Mutating an antibody Fv against endoribonuclease VapD

Target, endoribonuclease VapD: MHAIAFDMDTDTLKKTYGAESYNNAYADIRKVLAKHGFEWQQGSVYFGEPKTVDSVKCVLAAMDLARTYPWFSLAVRDIRMLRIEERSDLMAAVKDAVR

Starting Fv, numbered sequentially along each chain: VH: QVQLVQSGAEVKKPGASVKVSCKASGYNFSSYFINWMRQAPGQGLEWMGWIFTYGGITTYADKFQGRVTFTLDTSISTAYMELSRLRSDDTAVYYCARNKYRKPYLPYWGQGTLVTVSS VL: DVVMTQSPLSLPVTLGQPASISCRSSQSLLLDETTSILHWYLQKPGQSPQLLIYLASNRASGVPDRFSGSGSGTDFTLKISRVEAEDVGVYYCMQNLYEYATFGQGTKLEIK

Structure prediction before any mutation:
């Protein structure tokens, strides 16, 4: 599964988006990321749909943000793609199977 | 059922650092967020930030930026909060709390760690 | 930062009477048309905070049905239909839709 996480420079965002309305930039980002199959999780962390979102979709989404919003490339401090693997403890199942 | 067990109370002098641990017990090592909060005596809850268990991704509240560091030791399911350059107004109970992805609310809280900063 | 304002800050209540706590956000907490990222916590004396209400109106596991949450966007209310002695503590609203999560100031509920 792929995720995008980003960090915005709040001072720059206030200057380029608007001092009183800069929190609305996060809703704008969410709309663009949703078009690319990313679901908001918490803060600036978004998860891509496991079956449709790959590394190419992550790059396209980041490029679309920068192309769509002039303030994004100015204000973003860091934006990363993450590969996330789920792990589960199966010891209970193993213990039941071998006795 | 997840339990969060924090390290014991600490007494520090101004200018020192403190490192509080938060160990998750139970079975679940899935992707999750560890949030850190504090509460000064007689005061309300204050959010300090979070760490995501993959990639070491962190967010720090502005007032703590540059003084706080969140880290993880995934081999022992433990998160750490280190606060540096302590002042007397950093005296508080520090809490960790955990949420899973898609559930942006905190059902699991640690018991709290009292940090006292006095000269 | 998103400012969360609770009212009242002190709430003395007679046992068995209703109680109501208001939480107001400086910014909309709507994730979508129906989902507000607003939660309520109760901190009983000497305890860690516990989740009462999540996503404005959903009771957490084990929370009695005398607790209810309502509201959307910027204005939210926690209601207790009949206050019991075990309800004493400080109630906090919290948002975490934006980059920085924020708590309200807290409302101290006391039995008078």
């Amino acid at each position: 599964m792929h995720a995008i996480a980003f960090d915005m420079d709040t001072d720059t965002l206030k200057k380029t988006y608007g001092a009183e309305s800069y929190n609305n930039a996060y809703a704008d980002i969410r709309k663009v990321l949703a078009k690319h199959g990313f679901e908001w999780q918490q803060g600036s962390v978004y998860f891509g749909e496991p079956k449709t979102v790959d590394s190419v979709k992550c790059v396209l989404a980041a490029m679309d943000l920068a192309r769509t919003y002039p303030w994004f490339s100015l204000a973003v401090r860091d934006i990363r793609m993450l590969r996330i693997e789920e792990r589960s403890d199966l010891m209970a199942a193993v213990k039941d199977a071998v006795r | 059922q997840v339990q969060l067990v924090q390290s014991g109370a600490e007494v520090k002098k101004p200018g020192a650092s403190v490192k509080v641990s938060c160990k998750a017990s139970g079975y679940n090592f899935s992707s999750y967020f560890i949030n850190w909060m504090r509460q000064a005596p007689g005061q309300g809850l204050e959010w300090m930030g979070w760490i995501f268990t993959y990639g070491g991704i962190t967010t720090y509240a502005d007032k703590f930026q540059g003084r706080v560091t969140f880290t993880l030791d995934t081999s022992i399911s433990t998160a750490y909060m280190e606060l540096s350059r302590l002042r007397s107004d950093d005296t508080a109970v520090y809490y960790c709390a955990r949420n899973k992805y898609r559930k942006p609310y905190l059902p699991y809280w640690g018991q709290g760690t009292l940090v006292t900063v006095s000269s | 930062d998103v400012v969360m304002t609770q009212s009242p800050l002190s709430l003395p209540v007679t046992l068995g009477q209703p109680a109501s706590i208001s939480c107001r956000s400086s910014q909309s907490l709507l994730l979508d048309e129906t989902t507000s990222i607003l939660h309520w916590y109760l901190q009983k004396p000497g305890q860690s905070p516990q989740l009462l209400i999540y996503l404005a109106s959903n009771r957490a596991s084990g929370v009695p049905d005398r607790f209810s949450g309502s509201g959307s966007g910027t204005d939210f209310t926690l209601k207790i239909s009949r206050v019991e002695a075990e309800d004493v503590g400080v109630y906090y609203c919290m948002q975490n839709l934006y980059e920085y999560a924020t708590f309200g100031q807290g409302t101290k509920l006391e039995i008078k």

All structures here are computed, and the binding effects estimated from them have not been tested by experiment.

The first design changes heavy Ser31 to Val, in CDR-H1, and ranks higher than the starting Fv. The serine has no consistent partner, whereas valine lies against target Phe47, Ile84 and Glu86. Heavy Ser30 gains hydrogen bonds to target Arg87, and target Arg80 trades contact with heavy Ile57 for a hydrogen bond to the heavy Gly55 backbone. The benefit may owe as much to these shifts as to valine's own nonpolar surface. This design becomes the baseline.

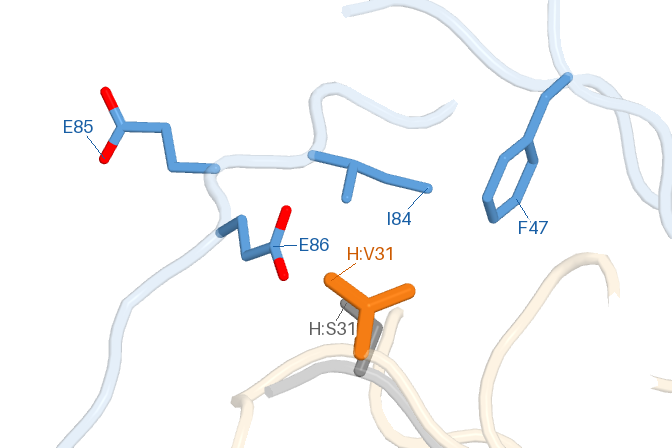
Heavy Ser31 to Val, with the old side chain in gray, the new one in orange, and target Phe47, Ile84, Glu85 and Glu86 in blue. Only one of the repeated predictions is pictured each time, with dashes for its possible hydrogen bonds; the text goes by what most predictions agree on, which may be fewer bonds.

Heavy Arg102 to Lys, in CDR-H3, ranks about level with the baseline. The salt bridge to target Glu39 disappears, while the backbone at this position keeps its hydrogen bond to target Gln41. The charge pair therefore seems to contribute little. Arginine stays.

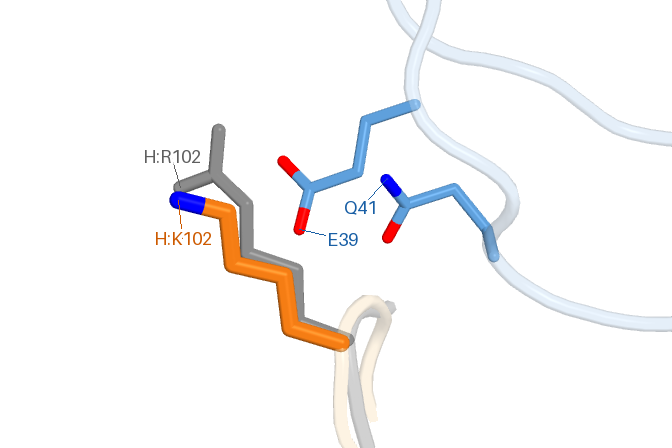
Heavy Arg102 to Lys, beside target Glu39 and Gln41.

With heavy Tyr54 to Asn, in CDR-H2, the modelled interaction is essentially unchanged. Asparagine still rests against target Ile84 but lacks tyrosine's hydrogen bond to the target Glu85 backbone. Heavy Gly55 also loses its bond to target Arg80, and heavy Ile57 gains contact with target Leu82. Neither the ring nor these bonds appear essential, and the baseline stands.

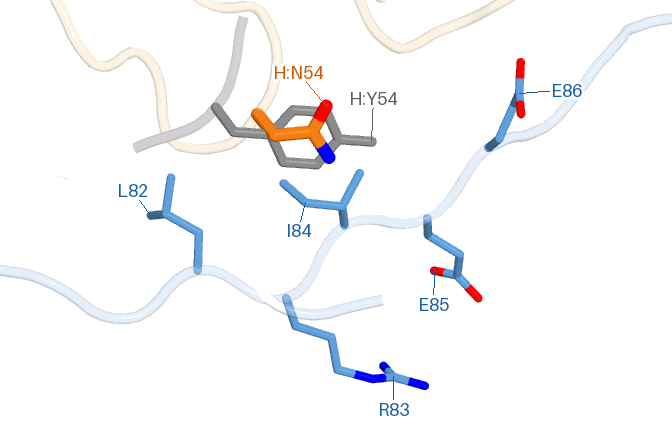
Heavy Tyr54 to Asn, along target Leu82 through Glu86.

Heavy Ile57 to Met, also in CDR-H2, gives a poorer predicted binder and is dropped. Isoleucine contacts target Ala5, and the longer methionine reaches target Phe6 and Arg80 as well. Heavy Tyr54 engages target Arg83, but heavy Ser30 and Val31 lose their packing with target Arg87 and Glu86, respectively. Those losses, or the cost of ordering a flexible side chain, may outweigh the extra reach.

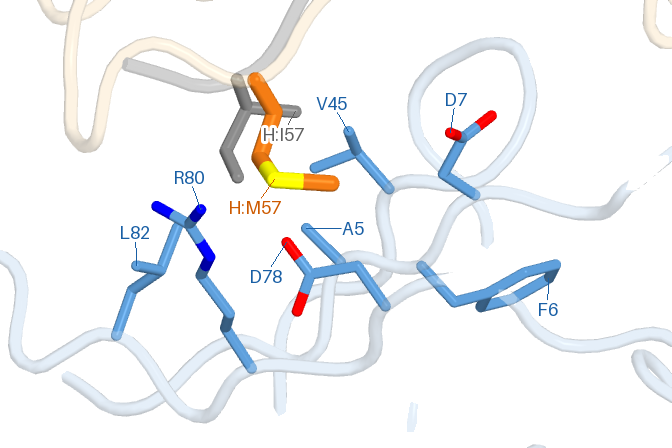
Heavy Ile57 to Met, among target residues including Ala5, Phe6, Arg80 and Leu82.

The design with heavy Lys100 to Glu, in CDR-H3, comes out ahead in the prediction. Neither residue makes a lasting contact with the target, but the pose shifts. Heavy Phe33 meets target Gln41 and heavy Arg102 meets target Phe47, while heavy Tyr27, Asn28 and Ser30 give up interactions with target Ala93, Ser88 and Arg87. Reversing the charge may act indirectly, through loop shape or overall electrostatics, though the contacts do not settle this. The baseline now carries heavy Val31 and Glu100.

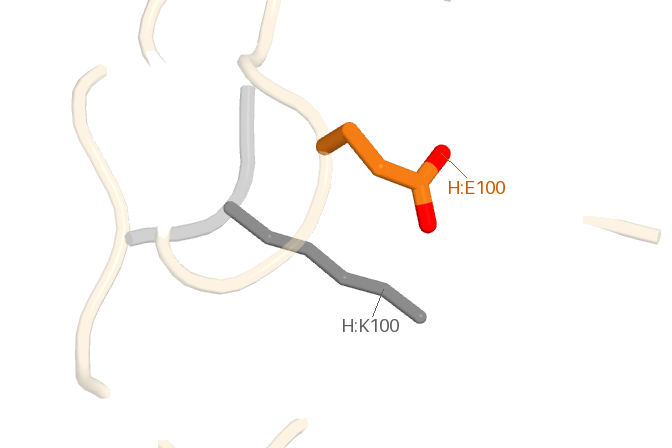
Heavy Lys100 to Glu, with the old binder overlaid on the new pose and no target residue close enough to draw.

Light Tyr100 to Phe, in CDR-L3, leaves the ranking about where it is. Neither ring engages the target consistently in this comparison, so removing the hydroxyl presumably costs little. The baseline keeps tyrosine.

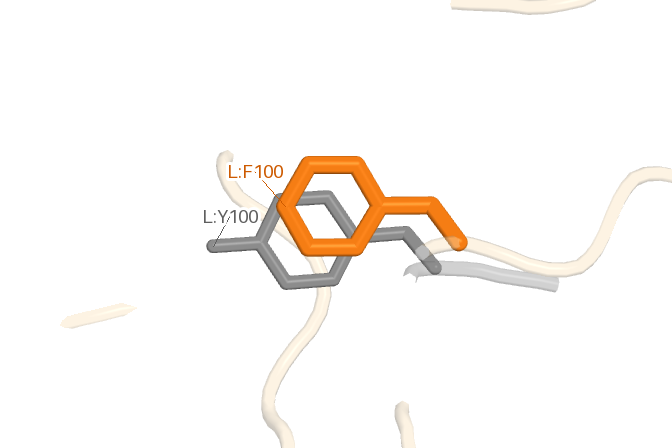
Light Tyr100 to Phe, with no target residue near enough to show.

The modelled interaction gets weaker with heavy Arg102 to Gly. In the current baseline, arginine pairs with target Glu39 and leans on target Phe47, whereas glycine only grazes target Gln41. A new contact between heavy Trp50 and target Gln42 does not compensate. Since lysine is tolerated without the salt bridge, the likelier causes are lost side-chain packing or a more flexible CDR-H3. The mutation is set aside.

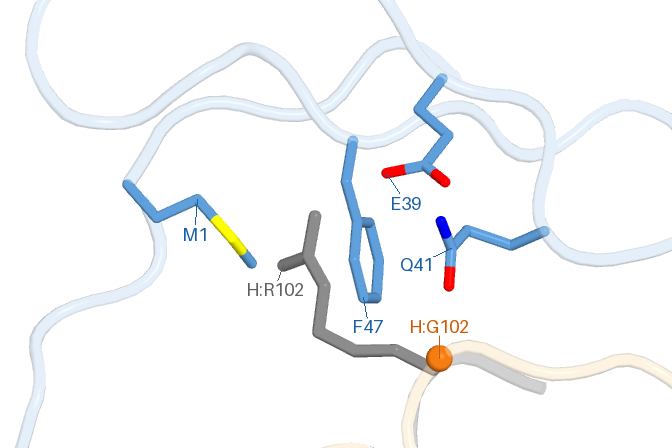
Heavy Arg102 to Gly, with target Met1, Glu39, Gln41 and Phe47.

Changing heavy Phe29 to Arg, in CDR-H1, makes the Fv less likely to bind, by the model. Contact with target Arg87 gives way to a salt bridge with target Glu86. Heavy Ser30, Asn99 and Tyr101 gain contacts, but heavy Phe33 loses target Gln41 and heavy Arg102 loses target Phe47. A phenylalanine here commonly supports the fold of CDR-H1, so a charged replacement may unsettle the loop. Phenylalanine is retained.

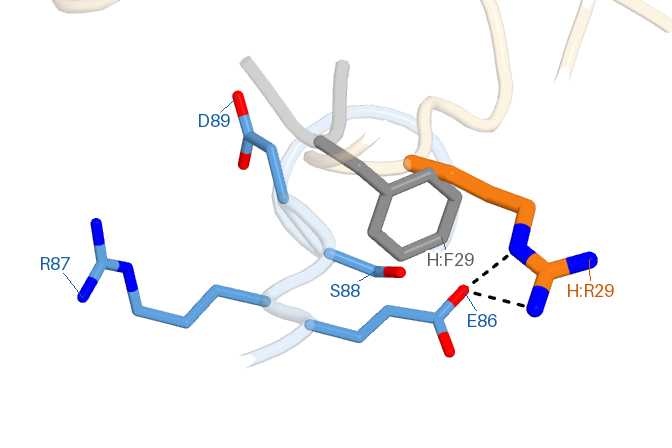
Heavy Phe29 to Arg, next to target Glu86, Arg87, Ser88 and Asp89.

Light Leu30 to Lys, in CDR-L1, comes out about even in the prediction and is not adopted. Both side chains only skim target Arg30, probably too loosely for the added positive charge to matter.

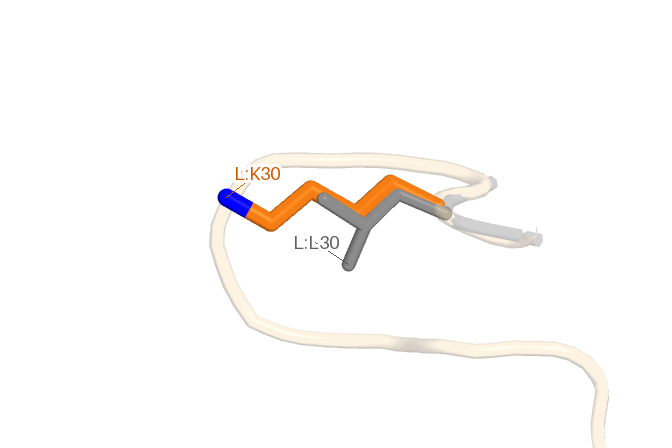
Light Leu30 to Lys, with no target residue within drawing range.

Heavy Phe33 to Thr, in CDR-H1, ranks lower than the baseline. The phenyl ring spans target Gln41, Gln42 and Val45, while threonine reaches only target Gln42, to which it hydrogen bonds. Heavy Asn35, heavy Gly55 and light Tyr100 also gain hydrogen bonds. Broad coverage of these target strands seems to be worth more than the new polar contacts, and the ring stays.

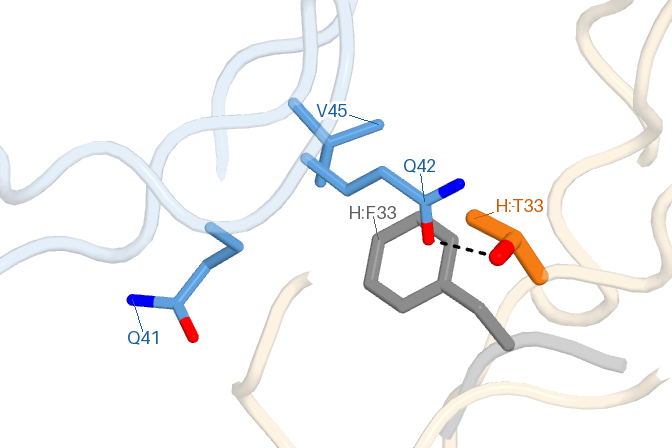
Heavy Phe33 to Thr, facing target Gln41, Gln42 and Val45.

Reverting heavy Val31 to Ser produces a comparable predicted binder. Valine's contacts with target Phe47 and Ile84 become marginal, and heavy Trp50 picks up target Gln42. With heavy Glu100 present, valine's earlier advantage is no longer evident, which suggests that its value depends on the surrounding sequence and pose. Valine remains in the baseline.

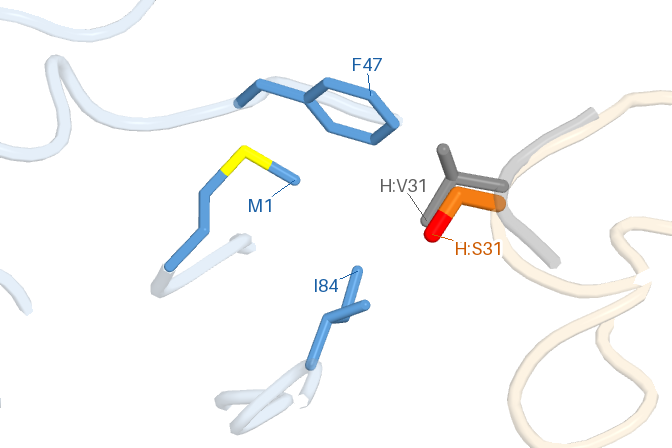
Heavy Val31 to Ser, near target Met1, Phe47 and Ile84.

Light Ile37 to Ala, in CDR-L1, comes out behind in the prediction. Isoleucine sits against target Trp40, which alanine fails to reach, and heavy Phe52 also loses contact with target Leu82. Hydrogen bonds appear from heavy Asn35 to target Gln42 and from the light Leu30 backbone to target Arg30, but apparently cannot replace the hydrophobic packing. Isoleucine is kept.

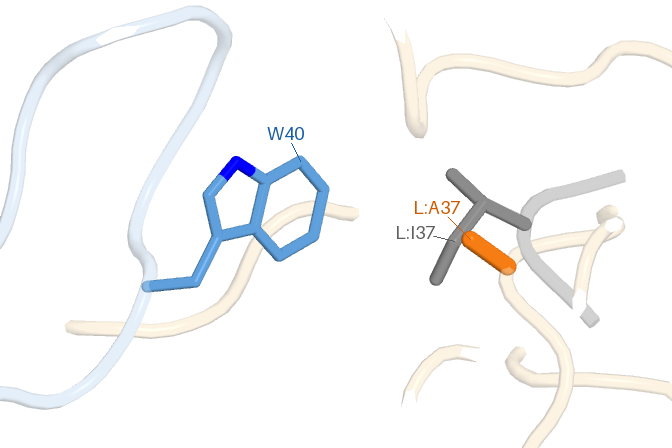
Light Ile37 to Ala, beside target Trp40.

Heavy Asn35 to Gln, in CDR-H1, is about as likely to bind as the baseline, by the model. The longer amide turns a faint contact with target Gln42 into a hydrogen bond. Such a bond may do little more than repay the cost of taking both groups out of water. The mutation is not carried forward.

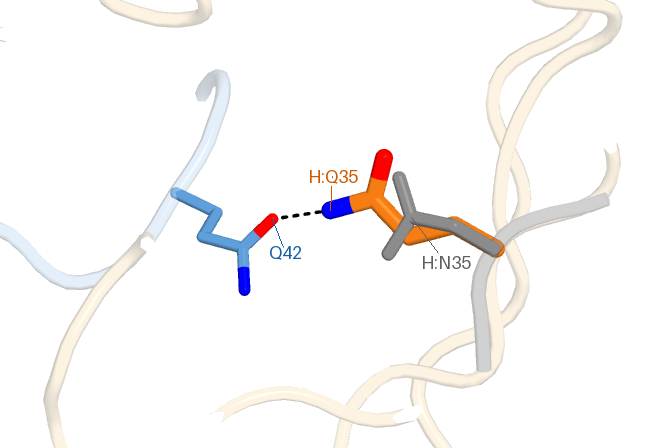
Heavy Asn35 to Gln, opposite target Gln42.

Heavy Arg102 to Lys, now made alongside heavy Glu100, again ranks about the same. Lysine gives up the salt bridge to target Glu39 but preserves contact with target Phe47. Together with the glycine result, this suggests that a long side chain matters more than that particular charge pair. The baseline is unchanged.

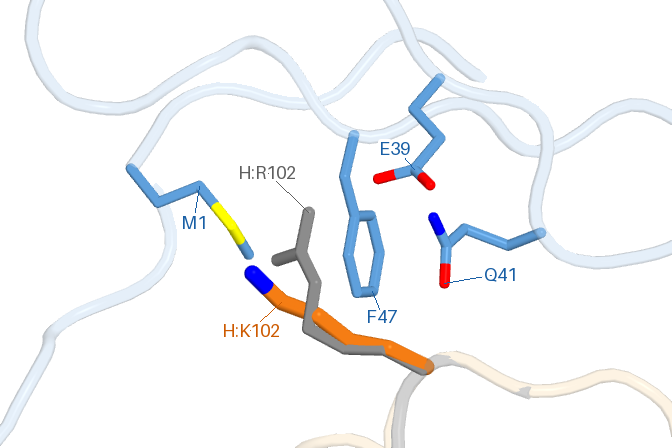
Heavy Arg102 to Lys, with target Met1, Glu39, Gln41 and Phe47.

Heavy Phe52 to Ser, in CDR-H2, yields a far poorer predicted binder. The ring nestles among target Val45, Phe47, Leu82 and Ile84, a hydrophobic patch formed by strand residues. Serine holds none of these contacts, and heavy Phe33 loses target Gln41 too. A small polar side chain probably leaves the patch uncovered and removes a main anchor. The mutation is discarded.

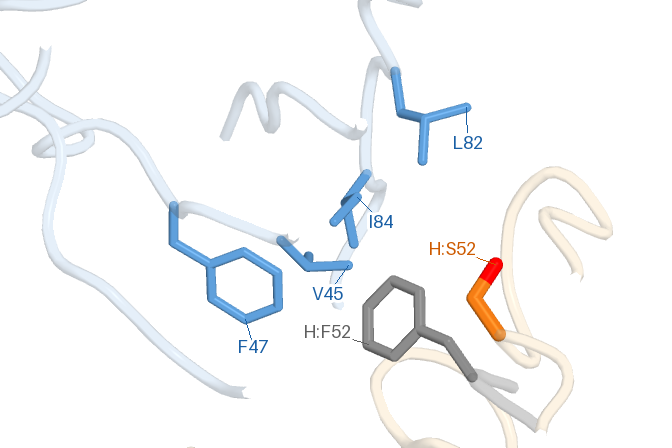
Heavy Phe52 to Ser, among target Val45, Phe47, Leu82 and Ile84.

With light Glu99 to Lys, in CDR-L3, the modelled interaction gets stronger. Glutamate places a negative charge near target Asp7. Lysine instead forms a salt bridge with that aspartate, hydrogen bonds to the target Met8 backbone and lies along target Tyr26. Elsewhere, heavy Asn35, heavy Trp50 and light Asp1 gain contacts with target Gln42, Gly43 and Tyr22, respectively. Turning repulsion into attraction is the likely explanation, and light Lys99 joins the baseline.

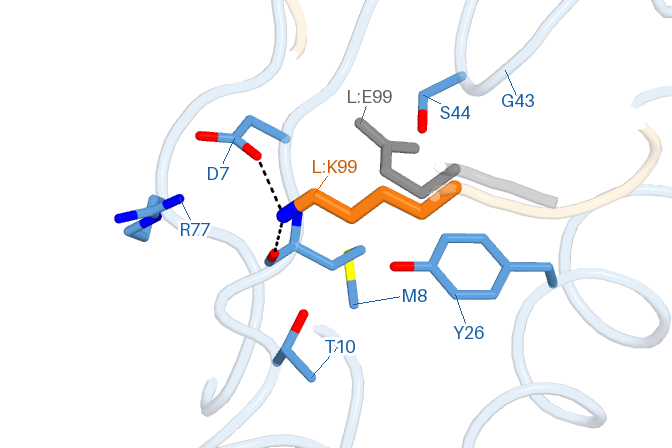
Light Glu99 to Lys, with target residues including Asp7, Met8 and Tyr26.

Light Asn96 to Tyr, also in CDR-L3, ranks lower and is left out. Asparagine only brushes target Trp40 and Gln42, whereas tyrosine presses against the glutamine and hydrogen bonds to it. Target Gln42 also gains contacts with heavy Asn99 and Lys103 but loses its bond to heavy Asn35. The bulky ring may disturb the arrangement where the two antibody chains meet.

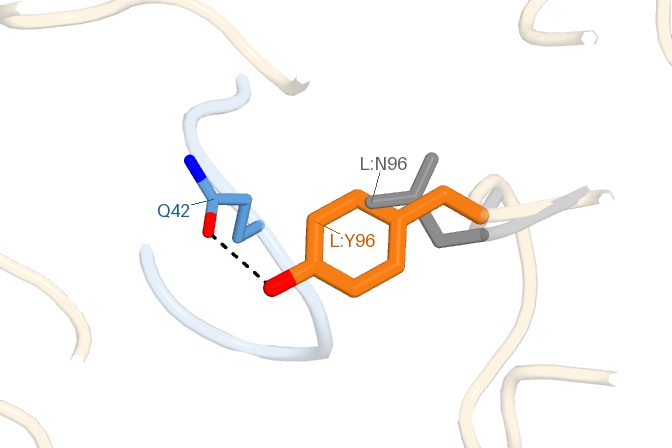
Light Asn96 to Tyr, next to target Gln42.

Light Leu30 to Phe makes no clear difference to the modelled interaction. A glancing contact with target Arg30 becomes a hydrogen bond from the binder's backbone, with no packing by the new ring. As with lysine, the side chain seems unimportant here, and leucine stays.

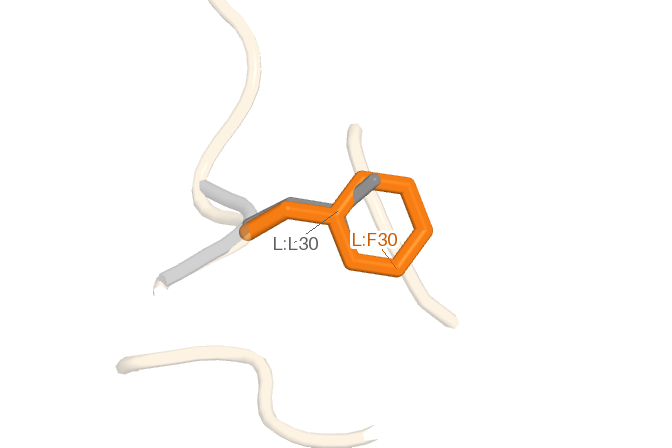
Light Leu30 to Phe, with no target residue close enough to appear.

The best design combines heavy Ser31 to Val, heavy Lys100 to Glu and light Glu99 to Lys. It ranks far higher than the starting Fv, and its interface is predicted with confidence.

Final Fv: VH: QVQLVQSGAEVKKPGASVKVSCKASGYNFSVYFINWMRQAPGQGLEWMGWIFTYGGITTYADKFQGRVTFTLDTSISTAYMELSRLRSDDTAVYYCARNEYRKPYLPYWGQGTLVTVSS VL: DVVMTQSPLSLPVTLGQPASISCRSSQSLLLDETTSILHWYLQKPGQSPQLLIYLASNRASGVPDRFSGSGSGTDFTLKISRVEAEDVGVYYCMQNLYKYATFGQGTKLEIK

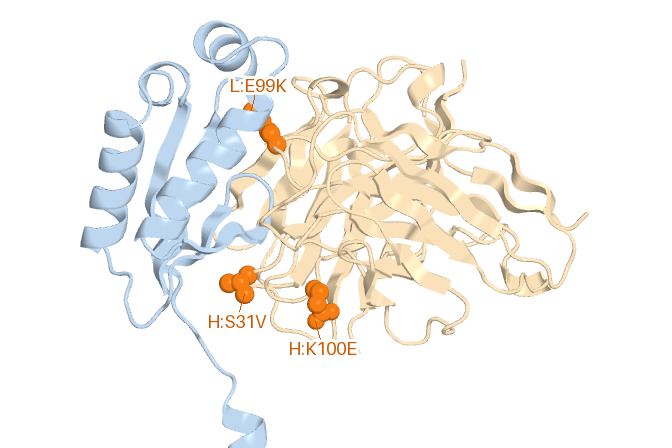
The final complex, with VapD in pale blue, the Fv in pale orange and the mutated side chains as orange spheres.

Against VapD, the predictions favor hydrophobic coverage of the target's strands. That means an aromatic ring at heavy 52 for target Val45, Phe47, Leu82 and Ile84, another at heavy 33 across target Gln41, Gln42 and Val45, and a sizeable nonpolar side chain at light 37 for target Trp40. Light Leu31, light Leu97 and heavy Pro104 also surround that tryptophan, although no mutation tests them. Heavy 102 suits a long side chain, arginine or lysine, that reaches target Phe47.

The predictions also favor a positive charge at light 99, facing target Asp7, and glutamate over lysine at heavy 100, for reasons that appear indirect. Valine at heavy 31 helps in the starting sequence but is interchangeable with serine once heavy Glu100 is present. Heavy 35 and 54 and light 30 and 100 tolerate the replacements tried.

The changes to avoid, by the model, are small residues at heavy 33, heavy 102, light 37 and especially heavy 52, along with arginine at heavy 29, methionine at heavy 57 and tyrosine at light 96. Several of these add a hydrogen bond or salt bridge and still rank lower, so the predictions favor keeping the existing packing over trading it for new polar contacts.